# Nanobody mutations against a bacterial antirepressor domain protein

The target is a bacterial antirepressor protein C-terminal domain-containing protein.

Target sequence: MSAERPAVTLNDEGATVDVATLAEGLEIGAADVEALMRQGRLTSKFEKGVGSDAGRCRLTFWLDGKRFRIVVDGRGNVLKKLRTDYGSLGRR

Starting nanobody, numbered sequentially along the chain: EVQLVESGGGLVQAGGSLRLSCAASGSSVRIDSAGWYRQAPGKQRVVVASITRDGSTKYSNSVKGRFTISRDNAKNTVYLQMNSLKPEDTAVYYCWLLLVNGDLYWGQGTQVTVSS

Modelled complex:
């Protein structure tokens, strides 16, 4: 993977993430991402900010008891990345 | 540059049908695999269906026989045909597209509401 490829790209209806970046954040192999998505073990959500958060977007990925979250500005620049191990009780 | 385009949701009576679509528009980069998951209010996200590059499909037990996932590679689009809809199918449906260049697209979701 080239270091020059953007990790996140935004458009009007959704977002992309570089799979290698996602895999690193979740501490898995990039080759495992498809299977985990298909099994329902890896899920994702894209959220646009409103009010005071307008112009920001939040990308959240869940894998088993882990959550990896990326916050970006309106141009896709990463503002924050956070991985949290939460187990079944912290999934909310 | 590539855009995810979702369409096809809405309000339908029980027993009715809807077709969702999910496309990677404006790009020469092809879809490798794709799928849908859904989330009802207050519930966890669950897998609905997926399709691989070779056309292999997978469905959750709750939708088998009623939903069909398919792909049209010429249009770079994946479809979810939802027949015999039930109120229990009411949810936001989220498409994901894994592209051959290593990008994973997903959207904001499409509301499907099935009234009795």
């Amino acid at each position: 993977m080239s270091a020059e490829r953007p990790a996140v790209t935004l458009n009007d209806e959704g977002a992309t993430v570089d799979v290698a970046t996602l895999a690193e954040g979740l501490e898995i192999g990039a080759a495992d991402v498809e299977a985990l998505m298909r099994q329902g073990r890896l899920t994702s959500k894209f959220e646009k900010g409103v009010g005071s958060d307008a112009g920001r977007c939040r990308l959240t990925f869940w894998l088993d008891g882990k959550r990896f979250r990326i916050v970006v500005d309106g141009r896709g620049n990463v503002l924050k990345k956070l991985r949290t191990d939460y187990g079944s009780l912290g999934r909310r | 540059e590539v855009q995810l385009v979702e369409s096809g949701g809405g309000l339908v009576q029980a027993g009715g049908s809807l077709r969702l679509s999910c496309a990677a528009s404006g790009s020469s980069v092809r879809i490798d695999s794709a799928g849908w998951y859904r989330q009802a209010p207050g519930k966890q996200r669950v897998v609905v269906a997926s399709i691989t590059r070779d056309g292999s499909t997978k469905y959750s037990n709750s939708v088998k026989g009623r939903f069909t996932i398919s792909r049209d590679n010429a249009k770079n689009t994946v479809y979810l045909q939802m027949n015999s809809l039930k109120p229990e199918d009411t949810a936001v449906y989220y498409c994901w597209l894994l592209l051959v260049n290593g990008d994973l697209y997903w959207g904001q979701g499409t509301q499907v509401t099935v009234s009795s």

All structures here are computed rather than measured, so read every effect on binding as a prediction.

1. Is binding up, down or flat after mutating binder serine 50 to aspartate? Sharply down, in the prediction. Ser50, in CDR2, hydrogen-bonds to target Arg38 and rests against it. Aspartate might seem a natural partner for arginine, yet this variant has no reliably modelled binding position. One inference is that the spot suits a small, neutral hydroxyl better than a larger, charged group. The starting design remains the running best.

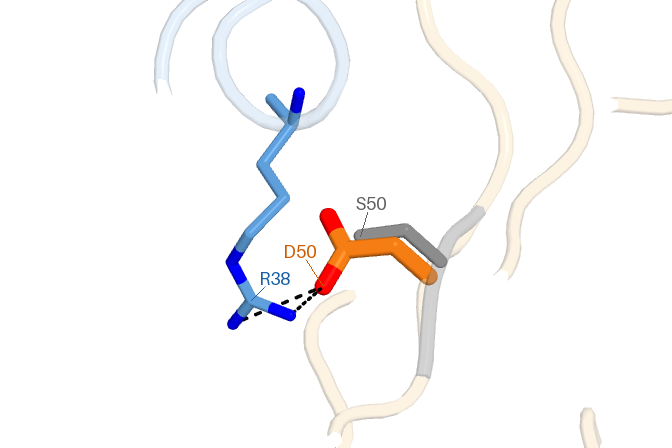
Serine 50 to aspartate beside target Arg38, with the old side chain in gray, the new one in orange and the target in blue. Throughout, dashed lines are the polar contacts of just the one model drawn; the discussion ignores those that don't recur across predictions.

2. Mutating binder tyrosine 105 to aspartate would impair recognition of the target: true? True, predicted recognition suffers badly. Tyr105, in CDR3, lies against target Ala15 and Thr16, and with aspartate the binder cannot be placed with confidence. A carboxylate is costly to strip of water, and these two uncharged strand residues may offer it little in return. The mutation is dropped.

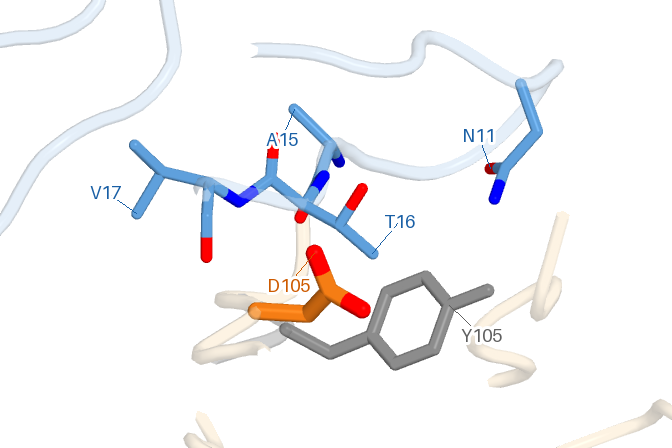
Tyrosine 105 to aspartate, overlaid on the earlier pose, with target Asn11, Ala15, Thr16 and Val17.

3. Is binder glycine 102 to asparagine a gain or a loss for binding? A predicted gain. Gly102, in CDR3, makes a main-chain hydrogen bond with the backbone of target Val19. Asn102 keeps that bond and also packs against Val19, so the benefit plausibly comes from covering surface that glycine, with no side chain, leaves open. This variant becomes the running best.

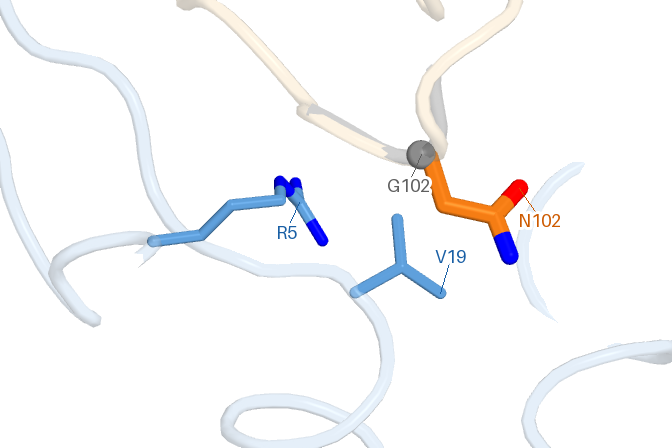
Glycine 102 to asparagine, with target Arg5 and Val19.

4. Does binding go up, go down or stay flat with binder asparagine 102 to proline plus leucine 104 to valine? It is predicted to fall steeply. In the running best, these CDR3 residues pair with the backbones of target Val19 and Val17 respectively, and Leu104 also touches target Met37. The variant yields no dependable complex. Proline lacks an amide hydrogen and restricts the backbone, which could spoil the pairing, while the shorter valine might fall short of Met37. Either or both could be responsible, and neither is kept.

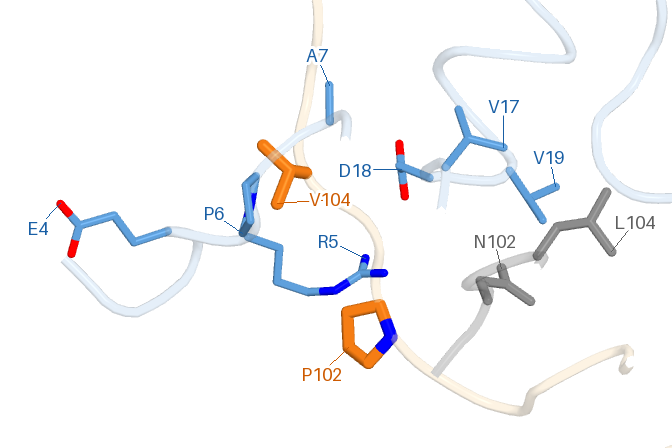
Asparagine 102 to proline and leucine 104 to valine, overlaid on the earlier pose, with target residues including Arg5, Val17, Asp18 and Val19.

5. Binder serine 50 to asparagine, together with leucine 104 to serine, would impair recognition: true? True, and by a wide computed margin. The mutations replace a partner of target Arg38 and a partner of target Met37, and how the variant would sit on the target is uncertain. Asparagine is about the size of aspartate, so crowding at position 50 would fit both replacements tried there. Losing leucine's hydrophobic bulk could equally explain this result. The running best is unchanged.

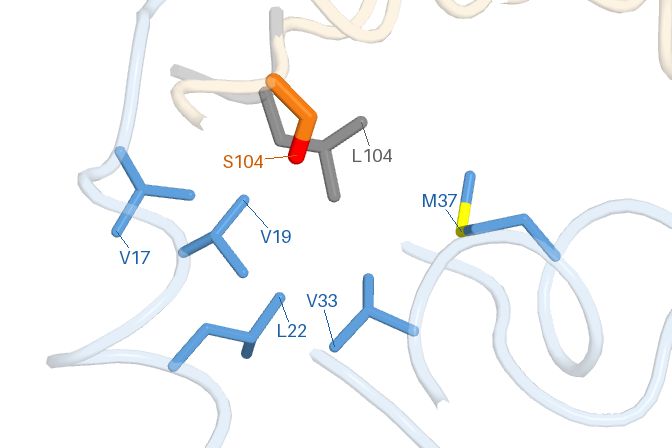
Leucine 104 to serine, overlaid on the earlier pose, with target Val17, Val19, Leu22, Val33 and Met37.

6. Would you call binder serine 33 to tyrosine a gain or a loss? A large loss, as modelled. Ser33, in CDR1, sits against Glu34 on a target helix and hydrogen-bonds to it. Tyrosine also has a hydroxyl, but carries it at the far end of a ring that may not fit here. No trustworthy arrangement of the complex emerges, and Ser33 stays.

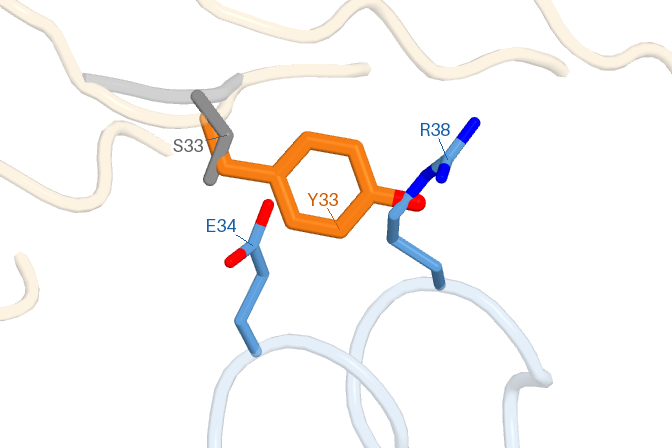
Serine 33 to tyrosine, overlaid on the earlier pose, with target Glu34 and Arg38.

7. Up, down or flat: where does binder serine 33 to leucine take binding? Far down, by prediction. Leucine's side chain cannot replace the hydrogen bond to target Glu34, and the binder's placement is again unreliable. Taken with the tyrosine variant, this suggests that position 33 needs a small polar residue close to the helix. Serine is retained.

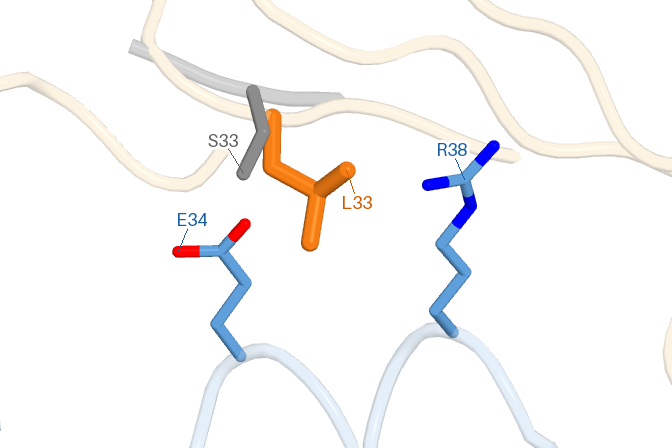
Serine 33 to leucine, with target Glu34 and Arg38.

8. Is it true that binder aspartate 103 to leucine would impair recognition? No, recognition is predicted to improve. Asp103, in CDR3, forms a salt bridge with target Arg5 and touches Thr16, but also lies near the target's negatively charged Asp18. Leu103 gives up the salt bridge and packs against both Arg5 and Asp18. Relief of repulsion, along with the new packing, seems to outweigh the lost ion pair. Leu103 joins Asn102 in the running best.

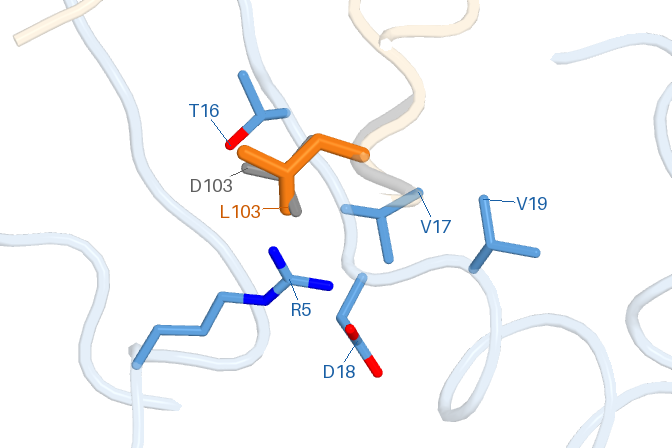
Aspartate 103 to leucine, with target Arg5, Thr16, Val17, Asp18 and Val19.

9. Does binding gain or lose from binder threonine 52 to serine? Seemingly neither; the prediction is a wash. Thr52, in CDR2, leans on target Arg38, whereas serine, a methyl group smaller, only grazes Arg38 and Glu34. Elsewhere, the backbone of binder Ser56 gains a hydrogen bond to Arg38, and binder Gln108 loses one to the backbone of target Asp12. These small changes may cancel. The running best keeps Thr52.

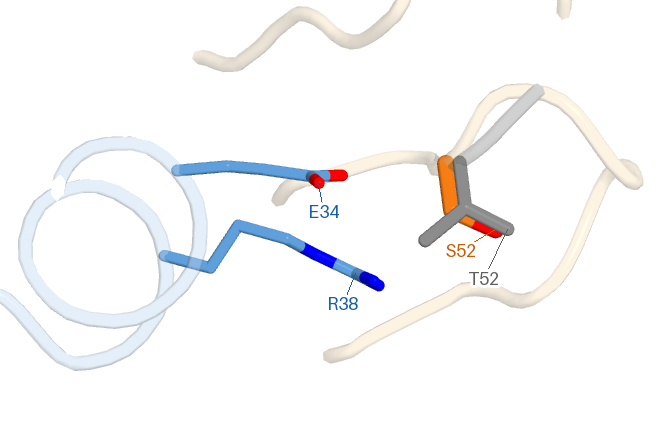
Threonine 52 to serine, with target Glu34 and Arg38.

10. Is binding up, down or flat after binder threonine 52 to glutamate and tryptophan 96 to tyrosine? Down, as computed. Glu52 keeps the contact with target Arg38 and adds a salt bridge to it, but brings negative charge close to target Glu34. In CDR3, Trp96 spans target Met37 and Arg38, while the smaller Tyr96 reaches only Met37. Repulsion, reduced packing or both may outweigh the salt bridge. Neither mutation is carried forward.

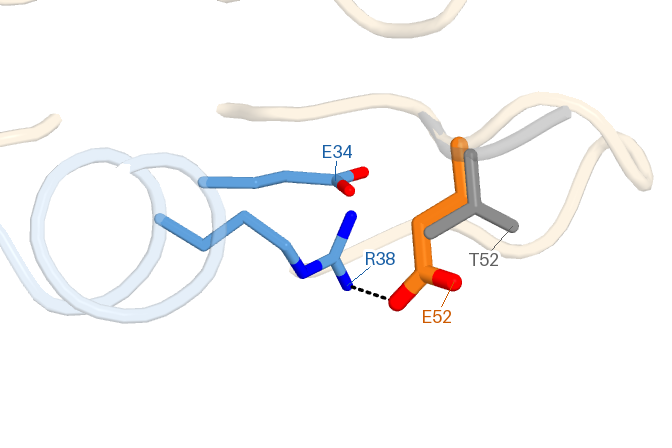
Threonine 52 to glutamate, with target Glu34 and Arg38.

11. Binder lysine 58 to isoleucine would impair recognition: true? Not true; predicted recognition holds steady. Lys58, in CDR2, only brushes target Arg38 and Gln39, while Ile58 settles against Arg38. The backbone of binder Ser56 also gains a hydrogen bond to Arg38, and binder Gln108 loses its bond to the backbone of target Asp12. The extra hydrophobic contact apparently brings no net benefit, and the running best stands.

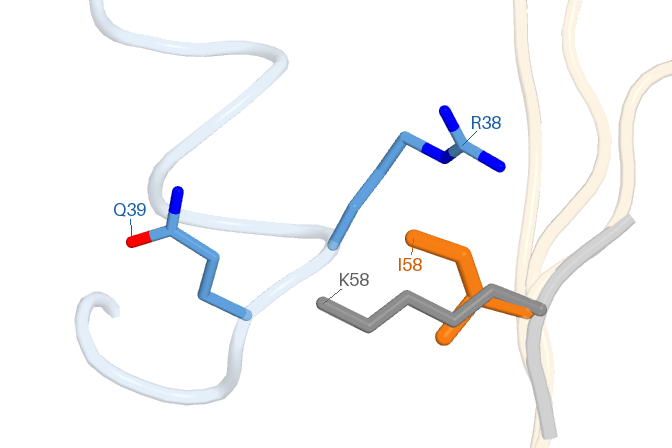
Lysine 58 to isoleucine, with target Arg38 and Gln39.

12. Is binder leucine 98 to tyrosine with tyrosine 105 to phenylalanine a gain or a loss, in your view? Neither, according to the prediction. Leu98, in CDR3, contacts target Glu34, and Tyr98 extends that contact to Val19 and Val33. Phe105 still covers target Gly14, Ala15 and Thr16, but lacks the hydroxyl that bonds to target Asn11 in the running best. Binder Trp106 also loses packing with target Ala15 and Thr16, binder Val47 parts from target Gly40, and binder Glu6 nears the like charge of target Glu13. Gains and losses appear to balance, and both mutations are set aside.

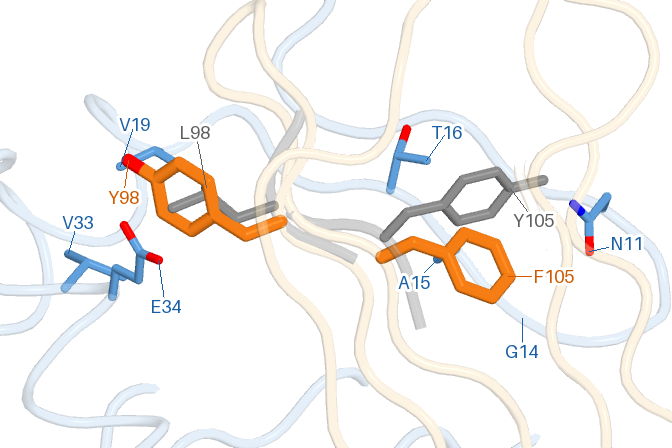
Leucine 98 to tyrosine and tyrosine 105 to phenylalanine, with target Asn11, Gly14, Ala15, Thr16, Val19, Val33 and Glu34.

13. Does binder asparagine 101 to aspartate send binding up or down, or leave it flat? Flat is the modelled answer. Asn101, in CDR3, hydrogen-bonds to target Arg5 through its own backbone. Asp101 preserves this and adds a salt bridge to Arg5, while binder Gln108 loses its bond to the backbone of target Asp12. Arg5 lies in a loop near the start of the chain, where mobility and competing water could make an ion pair worth little. Asn101 stays.

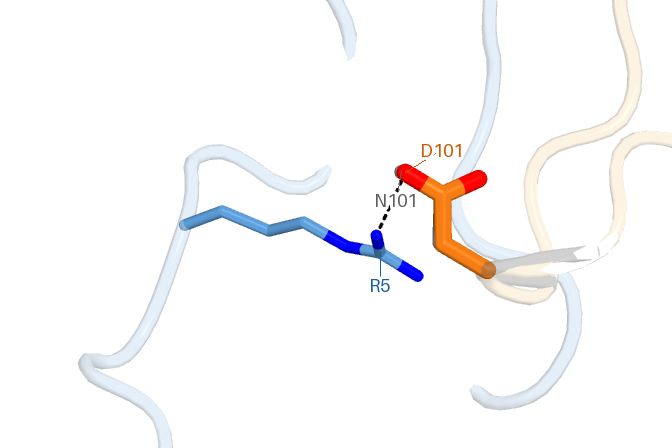
Asparagine 101 to aspartate, with target Arg5.

14. Is it true that binder lysine 58 to aspartate would impair recognition? No, recognition is expected to stay about the same. Lysine makes only glancing contact with target Arg38 and Gln39, and aspartate scarcely reaches Arg38. Its charge is complementary, but its side chain seems too short for a salt bridge. Contacts from binder Val47 to target Gly40 and from binder Trp106 to target Thr16 also lapse. The mutation is not adopted.

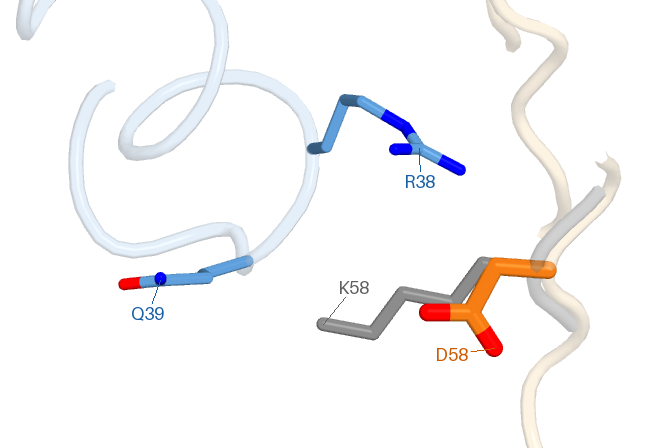
Lysine 58 to aspartate, with target Arg38 and Gln39.

15. Would you judge binder lysine 58 to glutamate plus tyrosine 105 to serine a gain or a loss? A gain in predicted binding. Glu58, one methylene longer than aspartate, lies against target Arg38 and forms a salt bridge with it. Ser105 gives up tyrosine's bond to target Asn11 and its packing over Gly14 and Ala15, but stays against Thr16 and hydrogen-bonds to both Thr16 and the Ala15 backbone. Binder Leu103 picks up a contact with Thr16 as binder Trp106 loses one. Either mutation could help, and neither is tested alone. Since the ring at 105 proves dispensable here, aspartate's earlier cost more likely reflects its charge. Both mutations enter the running best.

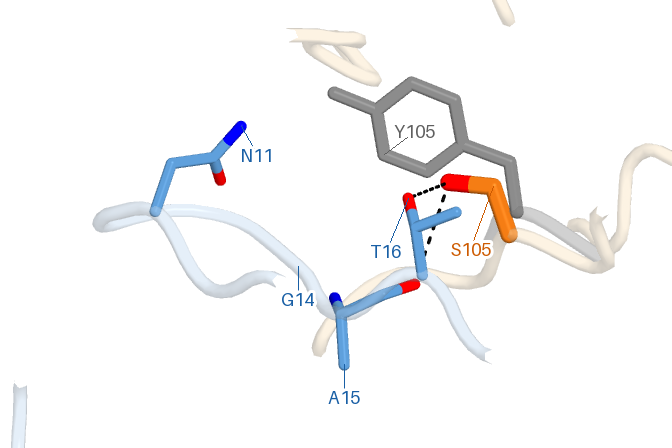
Tyrosine 105 to serine, with target Asn11, Gly14, Ala15 and Thr16.

16. Up, down or flat: how is binding after binder isoleucine 51 to tyrosine? Flat, in the prediction. Although position 51 is in CDR2, neither side chain makes a consistent contact with the target. Binder Ser50 loses its hydrogen bond to target Arg38, while binder Asp32 is no longer close to the like charge of target Glu34, and these indirect effects may offset each other. Ile51 is retained.

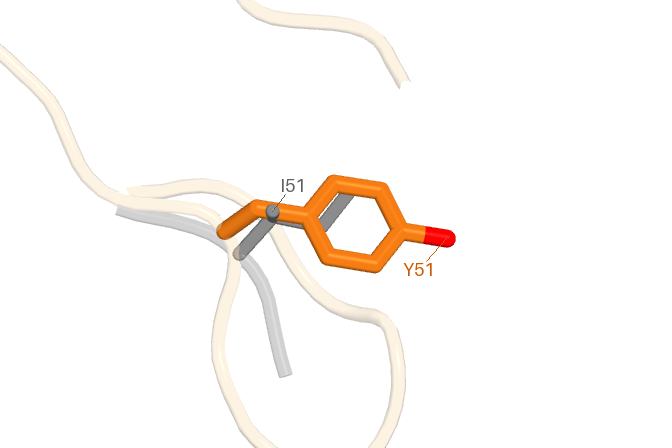
Isoleucine 51 to tyrosine, with no target residue near enough to be drawn.

The best design overall is variant 15, which carries lysine 58 to glutamate, glycine 102 to asparagine, aspartate 103 to leucine and tyrosine 105 to serine. It is predicted to bind far better than the starting nanobody, with moderate confidence in the modelled interface.

Final sequence: EVQLVESGGGLVQAGGSLRLSCAASGSSVRIDSAGWYRQAPGKQRVVVASITRDGSTEYSNSVKGRFTISRDNAKNTVYLQMNSLKPEDTAVYYCWLLLVNNLLSWGQGTQVTVSS

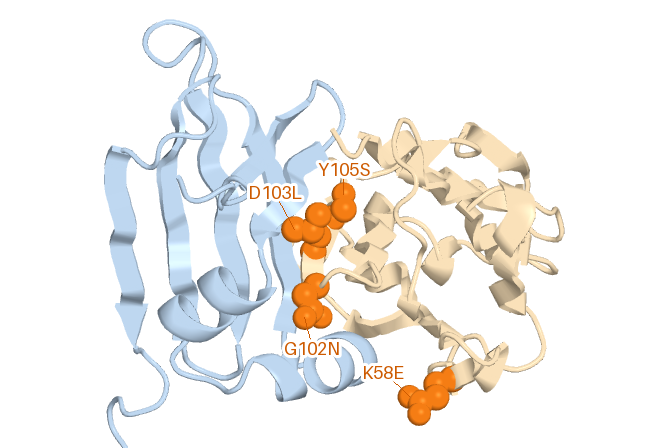
The whole final complex, with the target in pale blue, the binder in pale orange and the side chains that differ from the start as orange spheres.

The predictions favor a binder whose backbone pairs with the target's strand, with binder residues 102, 104 and 106 bonding to target Val19, Val17 and Ala15. Along this stretch they prefer asparagine to glycine at 102 and leucine to aspartate at 103, and they keep leucine at 104 against target Met37 and an uncharged residue at 105. The binder's framework residues Tyr37, Arg45, Trp106 and Gln108 supply much of the remaining contact, with Trp106 nestled among target Val17, Phe46, Leu59 and Phe61, although no variant tests them.

At the target helix, the predictions favor small serines at binder positions 33 and 50 for target Glu34 and Arg38, and a broad tryptophan at 96 across Met37 and Arg38. Threonine or serine serves at 52, and glutamate at 58, long enough to reach Arg38, is favored in combination with Ser105. They disfavor bulk at 33 and aspartate at 50 or 105. Paired mutations also cast doubt on proline at 102, smaller residues at 104, asparagine at 50, glutamate at 52 and tyrosine at 96. A salt bridge alone does not assure a predicted gain on this target, particularly when the binder's acidic group also lies near target Asp18 or Glu34.